# Tuning an antibody against a UPF0102 protein

Target, the Actinomycetota UPF0102 protein EBY57_06105: MADSYRRGVLAERRVALNYQRCGFVVLERNWRCRAGELDLIVARDSTLVIVEVKWRRSAHFGGPAAAVTETKQSRMRAATAIWLAEHPEWSQRDDVAMRFDVAAVTGGEINILESAF

Starting antibody Fv: VH: EVQLVESGGALVQPGRSLRLSCAASGFTGGDIYSHWVRQAPGKGLEWVSGISDDGSLTGYADSVKGRFTISRDNAKNSLYLQVNSLRAEDTALYYCVKEEFSPDDDTGEYHFSGYWGQGTLVTVSS VL: DIVMTQFPLSLPVTPGEPASISCRSSQSVMLGDLANLLDWYLQKPGQSPQLLIYLASTRASGVPDRFSGSGSGTDFTLKISRVEAEDVGVYYCMQLVTGDTFGQGTRLEIK

This is the structural model for those sequences.
């Protein structure tokens, strides 16, 4: 079993719990579409958050929160558009605040960059 | 090798029903959406119906709502279309379409593919 | 429903020359300022359709670099930089915002 896969699953679980402790509910985990995969979609009241979870081996010495490439950002926006097309209960609301967060997980530390892009 | 094999098309009289089937094999990636798309002889493409990978979301073209029902059986890797109250305008070659993605192990990027079968012909004639 | 209109409906091209096919939607297919939900398909003679471009500009796997897609909102273009004999067929655009609808098709022919 690949060690990086297992650590990625654990990282996503920890990040999900972090948002839940802040009052968010998890709407999607590892949601897939033609544009790719969204790690987490969480919501609280009228706030919708799409979260990219970046797990890194400590071989890079816990560098800054990992940047999401322009290509990945574009893919995440496209995947979110597809999700919204399938969920009119969200896409038809006028009061939704949407953001894209990056959760960087290095070892046992979680760093959330809200509205990272 | 990816294969999609449709079956169930026939020549029938108006008002009759058919069940179209699509058996999938050779897929190694993650399933996304599956669709039925039809093409009347000498005409363009018309989307008929779609279903999500777990069956929780379905959609239908206005021309078939209430008459057609899409379903899937993931244990059998099969997609179905129940076509009821057939009309002359339903005459078409019916394609099974499956969408798949596979993550790239090296980069974490995705490879999206849409696979189409050869189609099964439904002819509605009195 | 979103109506997809293609033009031209017939496009004769000399091999080696560029080709351009337009698709217009009756409503924006740019959902939420996030992405354009638009596909391009090619159906070669006697074959099933194949996906060329998705999300308006992303080439599907195995599609040659001579194919490119552009546009946003309601107006979209598929370009072939240098037409080859194997490119003949009918090109369709399709929107995925609501009810997944195809354009009427553009037949590309060698003149």
């Amino acid at each position: 079993m690949a060690d990086s896969y297992r650590r990625g699953v654990l990282a996503e679980r920890r990040v999900a719990l972090n948002y839940q402790r802040c009052g968010f509910v998890v709407l999607e985990r590892n949601w897939r579409c033609r544009a790719g995969e969204l790690d987490l979609i969480v919501a609280r009241d009228s706030t919708l958050v799409i979260v990219e979870v970046k797990w890194r081996r400590s071989a890079h010495f816990g560098g800054p929160a990992a940047a999401v490439t322009e290509t990945k950002q574009s893919r995440m926006r496209a995947a979110t558009a597809i999700w919204l097309a399938e969920h009119p209960e969200w896409s038809q609301r006028d009061d939704v605040a949407m953001r894209f967060d990056v959760a960087a997980v290095t070892g046992g530390e979680i760093n959330i960059l809200e509205s990272a892009f | 090798e990816v294969q999609l094999v449709e079956s169930g098309g026939a020549l029938v009289q108006p008002g009759r029903s058919l069940r179209l089937s699509c058996a999938a094999s050779g897929f190694t990636g993650g399933d996304i959406y599956s669709h039925w798309v039809r093409q009347a002889p000498g005409k363009g493409l018309e989307w008929v119906s779609g279903i999500s990978d777990d069956g929780s979301l379905t959609g239908y073209a206005d021309s078939v709502k209430g008459r057609f029902t899409i379903s899937r059986d993931n244990a059998k890797n099969s997609l179905y279309l129940q076509v009821n109250s057939l009309r002359a305008e339903d005459t078409a070659l019916y394609y099974c379409v499956k969408e798949e993605f596979s993550p790239d192990d090296d980069t974490g990027e995705y490879h999206f593919s849409g696979y189409w079968g050869q189609g099964t012909l439904v002819t509605v004639s009195s | 429903d979103i109506v997809m209109t293609q033009f031209p409906l017939s496009l004769p091209v000399t091999p080696g020359e560029p080709a351009s096919i337009s698709c217009r939607s009756s409503q924006s297919v740019m959902l939420g300022d996030l992405a354009n939900l638009l596909d391009w398909y090619l159906q070669k003679p006697g074959q099933s359709p194949q996906l060329l471009i998705y999300l308006a500009s992303t080439r599907a796997s195995g599609v040659p670099d001579r194919f490119s897609g552009s546009g946003s909102g309601t107006d979209f273009t598929l370009k072939i930089s240098r037409v080859e004999a194997e490119d003949v067929g009918v090109y369709y655009c399709m929107q995925l915002v609501t009810g997944d609808t195809f354009g009427q098709g553009t037949r590309l022919e060698i003149k």

The antibody covered a target loop (Arg32 to Gly36), the helix around Ala81 and strand residues Met98 and Phe100. Numbering is sequential along each chain, and residues without a chain label are the target's. All structures and binding effects here were computed, not measured.

## 1. Around the target loop

Heavy-chain p.Ile32Val and p.Glu99Tyr came with light-chain p.Leu96Tyr. The isoleucine had touched Cys33, while the glutamate had salt-bridged Arg34 and the leucine lay against it.

With these applied, predicted binding went up, making this mutant the parent sequence. The valine added Arg32, and light-chain Tyr96 spanned Arg34 and Ile82, though heavy-chain Tyr99 only grazed Arg34. Broader packing perhaps outweighed the lost salt bridge.

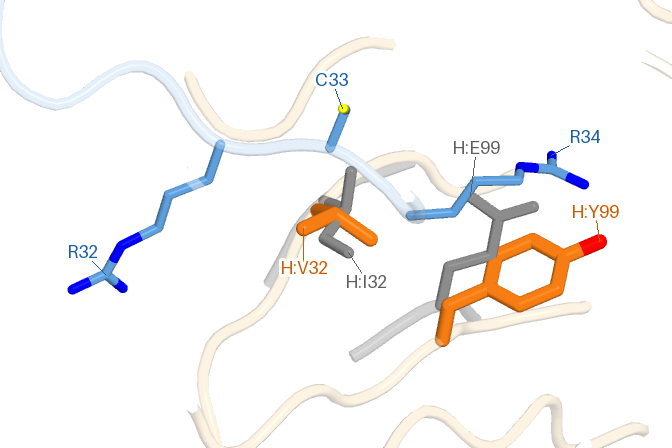
Heavy-chain p.Ile32Val and p.Glu99Tyr near Arg32, Cys33 and Arg34, with old side chains gray, new ones orange and target residues blue. Dashes in these pictures mark polar contacts in a single prediction; the discussion ignores those that don't recur across predictions.

## 2. CDR-H1 and CDR-H3

Heavy-chain p.Tyr33Arg replaced a residue without steady target contact, and heavy-chain p.Phe101Asn a ring resting on Arg32.

The variant showed much stronger predicted binding and became the parent sequence. The arginine only brushed Glu86, but the asparagine hydrogen-bonded to Arg32 and the Cys33 backbone, which heavy-chain Tyr110 now also bonded. A small amide plausibly suited this polar loop, although neither replacement was tested alone.

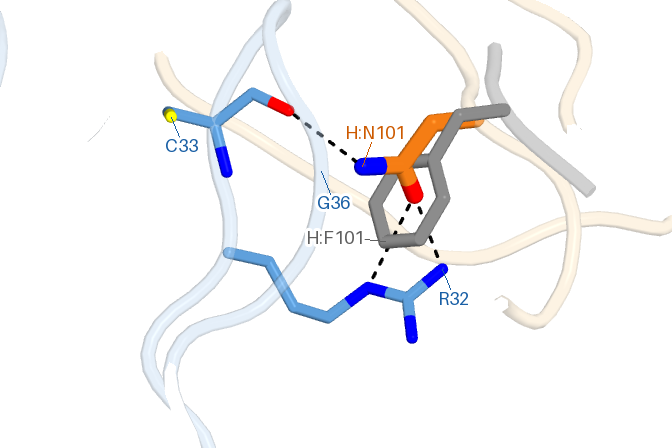
Heavy-chain p.Phe101Asn beside Arg32, Cys33 and Gly36.

## 3. Both CDR3 loops

Heavy-chain p.Asp105Tyr changed a residue with no lasting contact, and light-chain p.Tyr96Ile removed the ring spanning Arg34 and Ile82.

Adding these made predicted binding far weaker. The new tyrosine reached Tyr5 and the isoleucine kept both partners, while heavy-chain Tyr110 lost a hydrogen bond to the Arg34 backbone. These changes did not explain so large a drop.

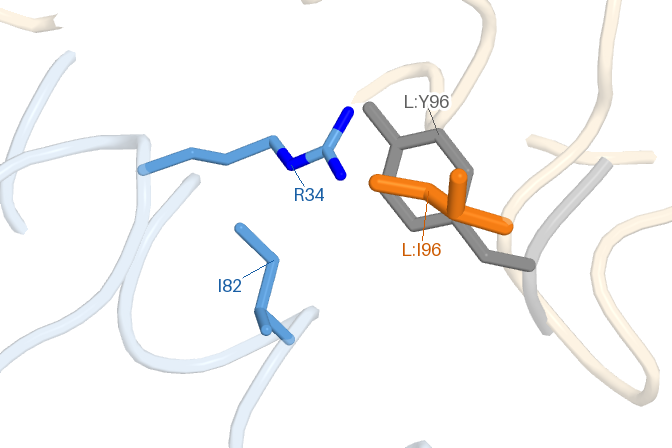
Light-chain p.Tyr96Ile beside Arg34 and Ile82.

## 4. CDR-H3 and CDR-L2

Heavy-chain p.Phe112Ile removed a ring lying against Arg34, and light-chain p.Leu55Gly a side chain touching Ala35 and Ala78.

The pair left the predicted hold far looser, with no reliable model of the complex. Losing nonpolar surface at both places may have undermined the fit.

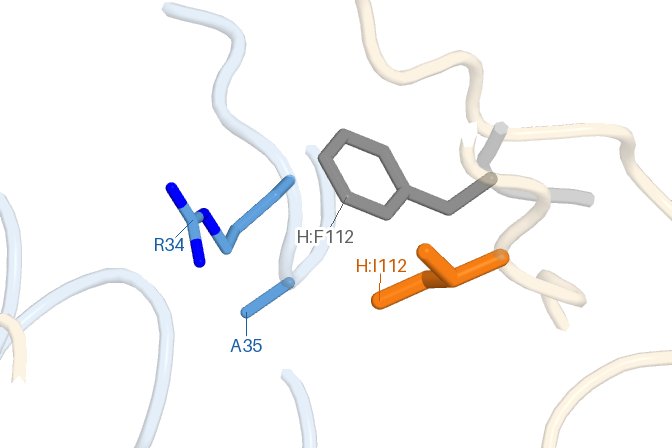
Heavy-chain p.Phe112Ile near Arg34 and Ala35.

## 5. Neighbors of Arg34

Heavy-chain p.Tyr99Phe and p.Phe112Tyr joined light-chain p.Asp39Gly. The old residues had respectively grazed, pressed against and salt-bridged Arg34.

With these applied, predicted binding fell sharply, and the antibody could not be placed with confidence. Removing the arginine's countercharge was a plausible cause, though either hydroxyl change could have contributed.

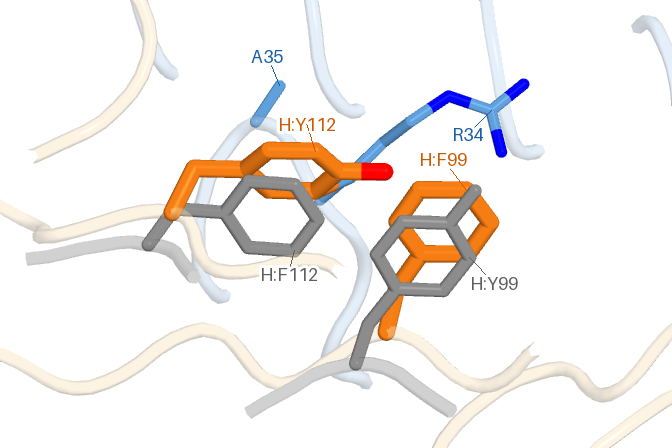
Heavy-chain p.Phe112Tyr and p.Tyr99Phe near Arg34 and Ala35.

## 6. CDR-H2 and CDR-H3

This mutant combined heavy-chain p.Leu57Phe, p.Asn101Asp and p.Asp105Asn. The leucine had skimmed Glu86 and His87, the asparagine had bonded Arg32 and the Cys33 backbone, and the aspartate had no steady partner.

The variant showed weaker predicted binding. The phenylalanine met Glu86, heavy-chain Asn105 stayed free, and heavy-chain Asp101 salt-bridged Arg32 without bonding Cys33. The ion pair may not have repaid the cost of stripping water from a charge.

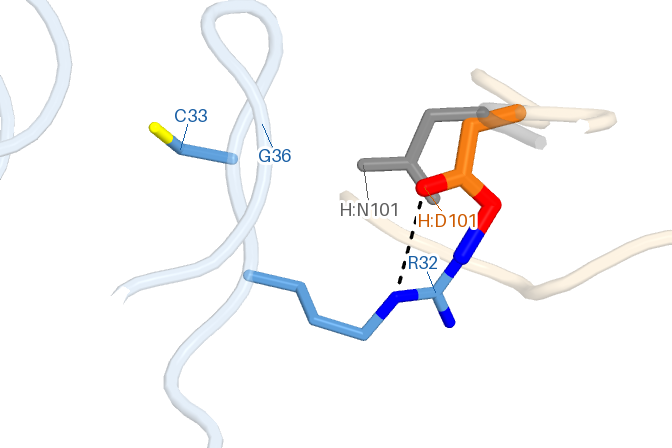
Heavy-chain p.Asn101Asp beside Arg32, Cys33 and Gly36.

## 7. CDR-H1 and CDR-L3

Heavy-chain p.Val32Leu altered the contact with Arg32 and Cys33, and light-chain p.Tyr96Ile the contact with Arg34 and Ile82.

Adding these weakened predicted binding. The leucine kept both partners, but the isoleucine held only Arg34, which light-chain Tyr54 no longer touched. The aromatic ring may have helped seat that arginine.

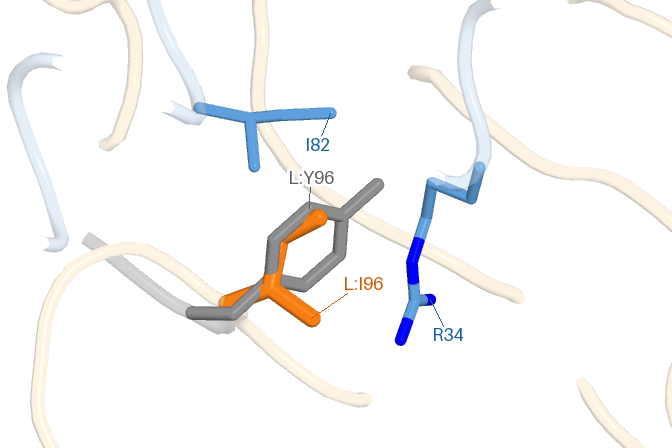
Light-chain p.Tyr96Ile near Arg34 and Ile82.

## 8. CDR-H3 and the light-chain framework

Heavy-chain p.Tyr99Met and light-chain p.Tyr54Arg replaced tyrosines that had respectively brushed and leaned on Arg34.

They left the predicted hold much looser, and no dependable binding arrangement emerged. A positive charge beside Arg34 was probably unwelcome, as perhaps was losing the rings.

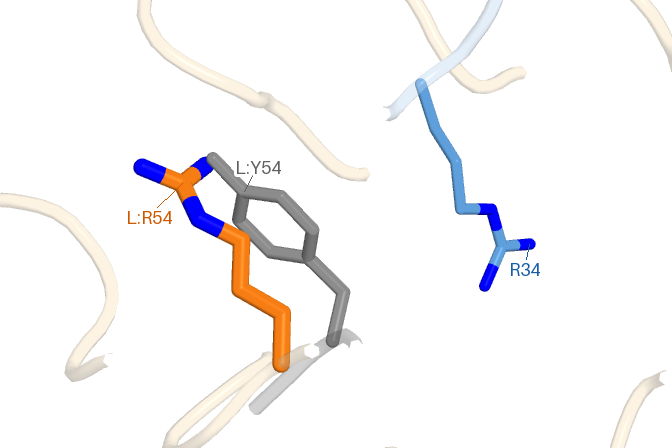
Light-chain p.Tyr54Arg beside Arg34.

## 9. CDR-H3 and CDR-L3

Heavy-chain p.Asn101Leu replaced the hydrogen-bond partner of Arg32 and Cys33. Heavy-chain p.Phe112Val and light-chain p.Tyr96Thr removed rings from Arg34, the latter also from Ile82.

With these applied, predicted binding went down. The leucine touched Arg34 and Gly36, the valine still met Arg34, and the threonine hydrogen-bonded to it. Heavy-chain Tyr110 lost its bonds to the Cys33 and Arg34 backbone, suggesting a poorer fit along the loop.

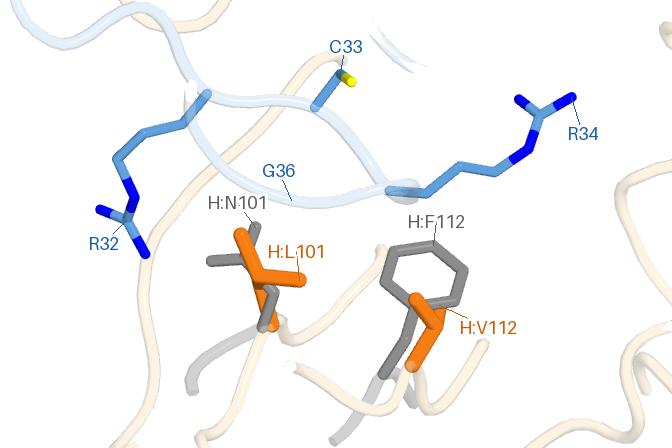
Heavy-chain p.Asn101Leu and p.Phe112Val near Arg32, Cys33, Arg34 and Gly36.

## 10. CDR-H2 and CDR-L1

Heavy-chain p.Leu57Arg replaced a residue skimming Glu86 and His87, and light-chain p.Gly32Phe one without steady contact.

The variant showed stronger predicted binding and became the parent sequence. The arginine salt-bridged Glu89 and hydrogen-bonded to His87 and the Glu86 backbone, while the phenylalanine settled against Leu84, Ser91 and Met98. Matching an acidic patch and covering a largely nonpolar one could both have helped.

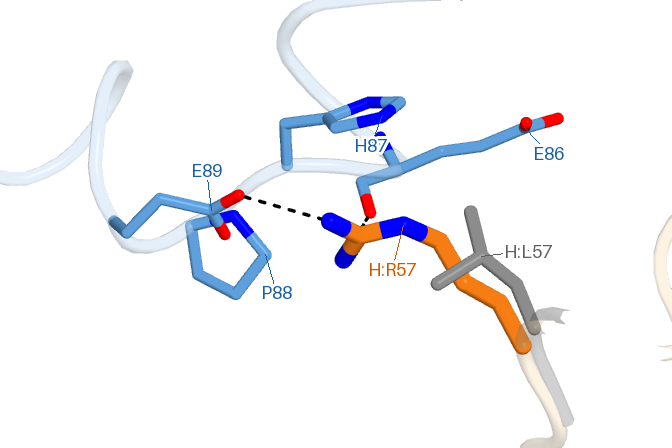
Heavy-chain p.Leu57Arg beside Glu86, His87, Pro88 and Glu89.

## 11. CDR-H1, CDR-H2 and the framework

Heavy-chain p.Val32Gln and p.Asp53Tyr accompanied light-chain p.Tyr54Asp. The valine had touched Arg32 and Cys33, the aspartate nothing steadily, and the tyrosine Arg34.

Adding these made predicted binding weaker. The new tyrosine reached Trp31 and Arg32, and the new aspartate salt-bridged Arg34 and Arg75, but the glutamine only grazed the loop. The added charge pairing apparently did not compensate for lost packing.

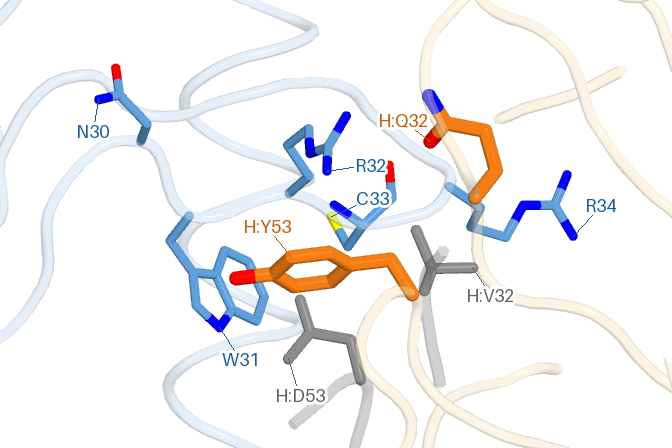
Heavy-chain p.Val32Gln and p.Asp53Tyr near Trp31, Arg32, Cys33 and Arg34.

## 12. CDR-H1 and CDR-L3

Heavy-chain p.Val32Phe enlarged the residue against Arg32 and Cys33, and light-chain p.Tyr96Leu restored the original leucine beside Arg34 and Ile82.

They left the predicted hold looser. The phenylalanine kept both partners, but the leucine missed Ile82, and light-chain Tyr54 slipped off Arg34. Every mutant lacking light-chain Tyr96 had fallen behind its parent sequence, hinting that the ring mattered, although other replacements always came along.

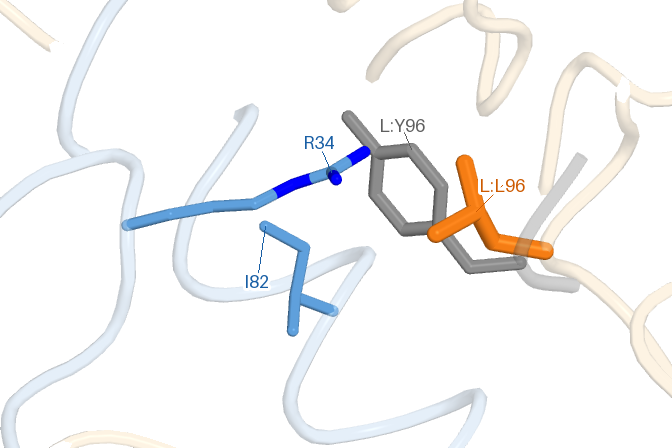
Light-chain p.Tyr96Leu beside Arg34 and Ile82.

## 13. CDR-H3 and CDR-L1

Heavy-chain p.Tyr110Leu replaced a ring on Gly36, and light-chain p.Ala35Pro a residue touching Ala78.

With these applied, predicted binding stayed about flat, so the parent sequence remained. The leucine met Ala35 and Arg75, and the proline added Arg77. Gains and losses across the interface seemingly balanced.

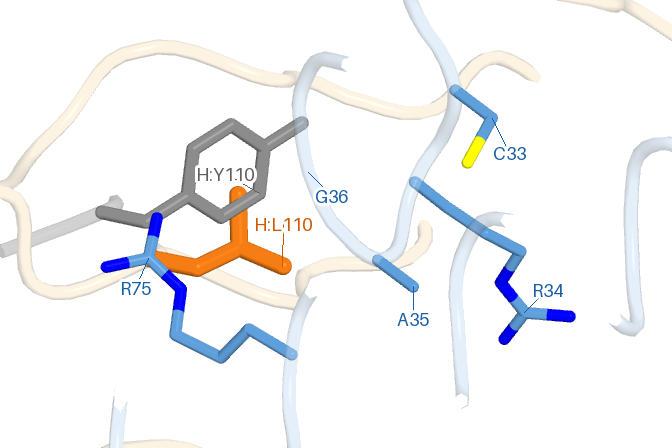
Heavy-chain p.Tyr110Leu near Ala35, Gly36 and Arg75.

## 14. Adjacent CDR-H3 positions

Heavy-chain p.Glu100Tyr changed a residue without steady contact, and heavy-chain p.Asn101Ser one bonded to the Cys33 backbone.

The variant showed predicted binding on par with the parent sequence, which was kept. The tyrosine found no partner, and the serine only brushed Arg32 and Cys33. Being small, polar and neutral may have mattered more than that particular hydrogen bond.

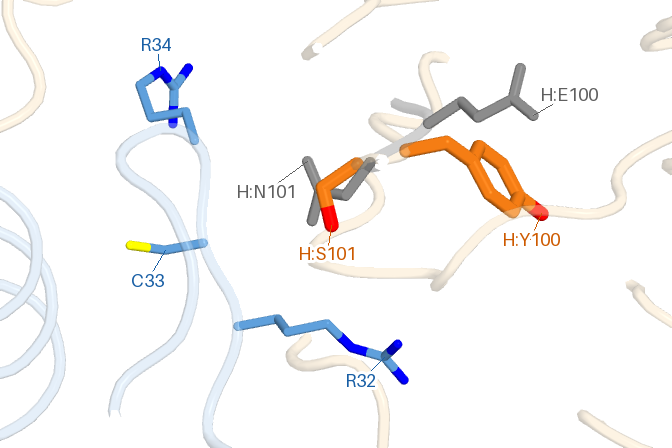
Heavy-chain p.Asn101Ser and p.Glu100Tyr near Arg32, Cys33 and Arg34.

## The resulting design

Mutant 10, which also carried the replacements of mutants 1 and 2, was best overall, with a confidently modelled interface and far stronger predicted binding than the start.

Its sequence: VH: EVQLVESGGALVQPGRSLRLSCAASGFTGGDVRSHWVRQAPGKGLEWVSGISDDGSRTGYADSVKGRFTISRDNAKNSLYLQVNSLRAEDTALYYCVKYENSPDDDTGEYHFSGYWGQGTLVTVSS VL: DIVMTQFPLSLPVTPGEPASISCRSSQSVMLFDLANLLDWYLQKPGQSPQLLIYLASTRASGVPDRFSGSGSGTDFTLKISRVEAEDVGVYYCMQYVTGDTFGQGTRLEIK

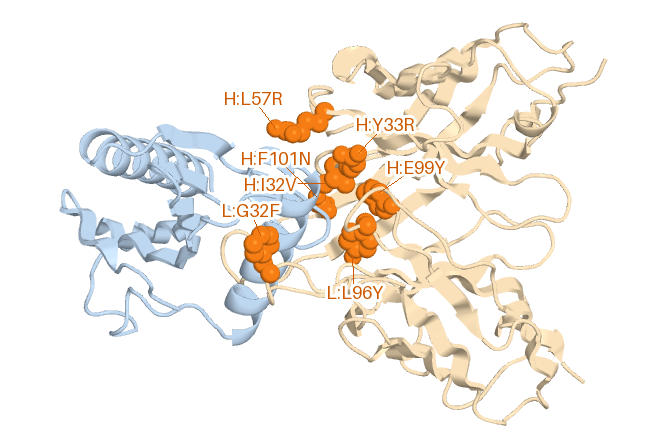
The final complex, with the target pale blue, the binder pale orange and side chains differing from the start as orange spheres.

## What the predictions favor

Because replacements came in groups, each preference is an inference. The predictions favored surrounding Arg34 with aromatic rings (heavy-chain Phe112, light-chain Tyr54 and Tyr96) and a countercharge (light-chain Asp39), with heavy-chain Tyr99 nearby. Beside Arg32 and Cys33, they favored compact heavy-chain Val32 and a small, neutral, polar residue at heavy-chain 101.

The helix and adjacent strand were covered by nonpolar light-chain Leu31, Phe32, Leu34, Leu37 and Leu55, of which the first three leucines were never varied. Heavy-chain Arg57 complemented the acidic end of that helix, while heavy-chain 100 and 110 and light-chain 35 appeared tolerant.

The predictions argued against stripping rings or the countercharge from Arg34, placing a positive charge beside it, or trading established packing for extra salt bridges.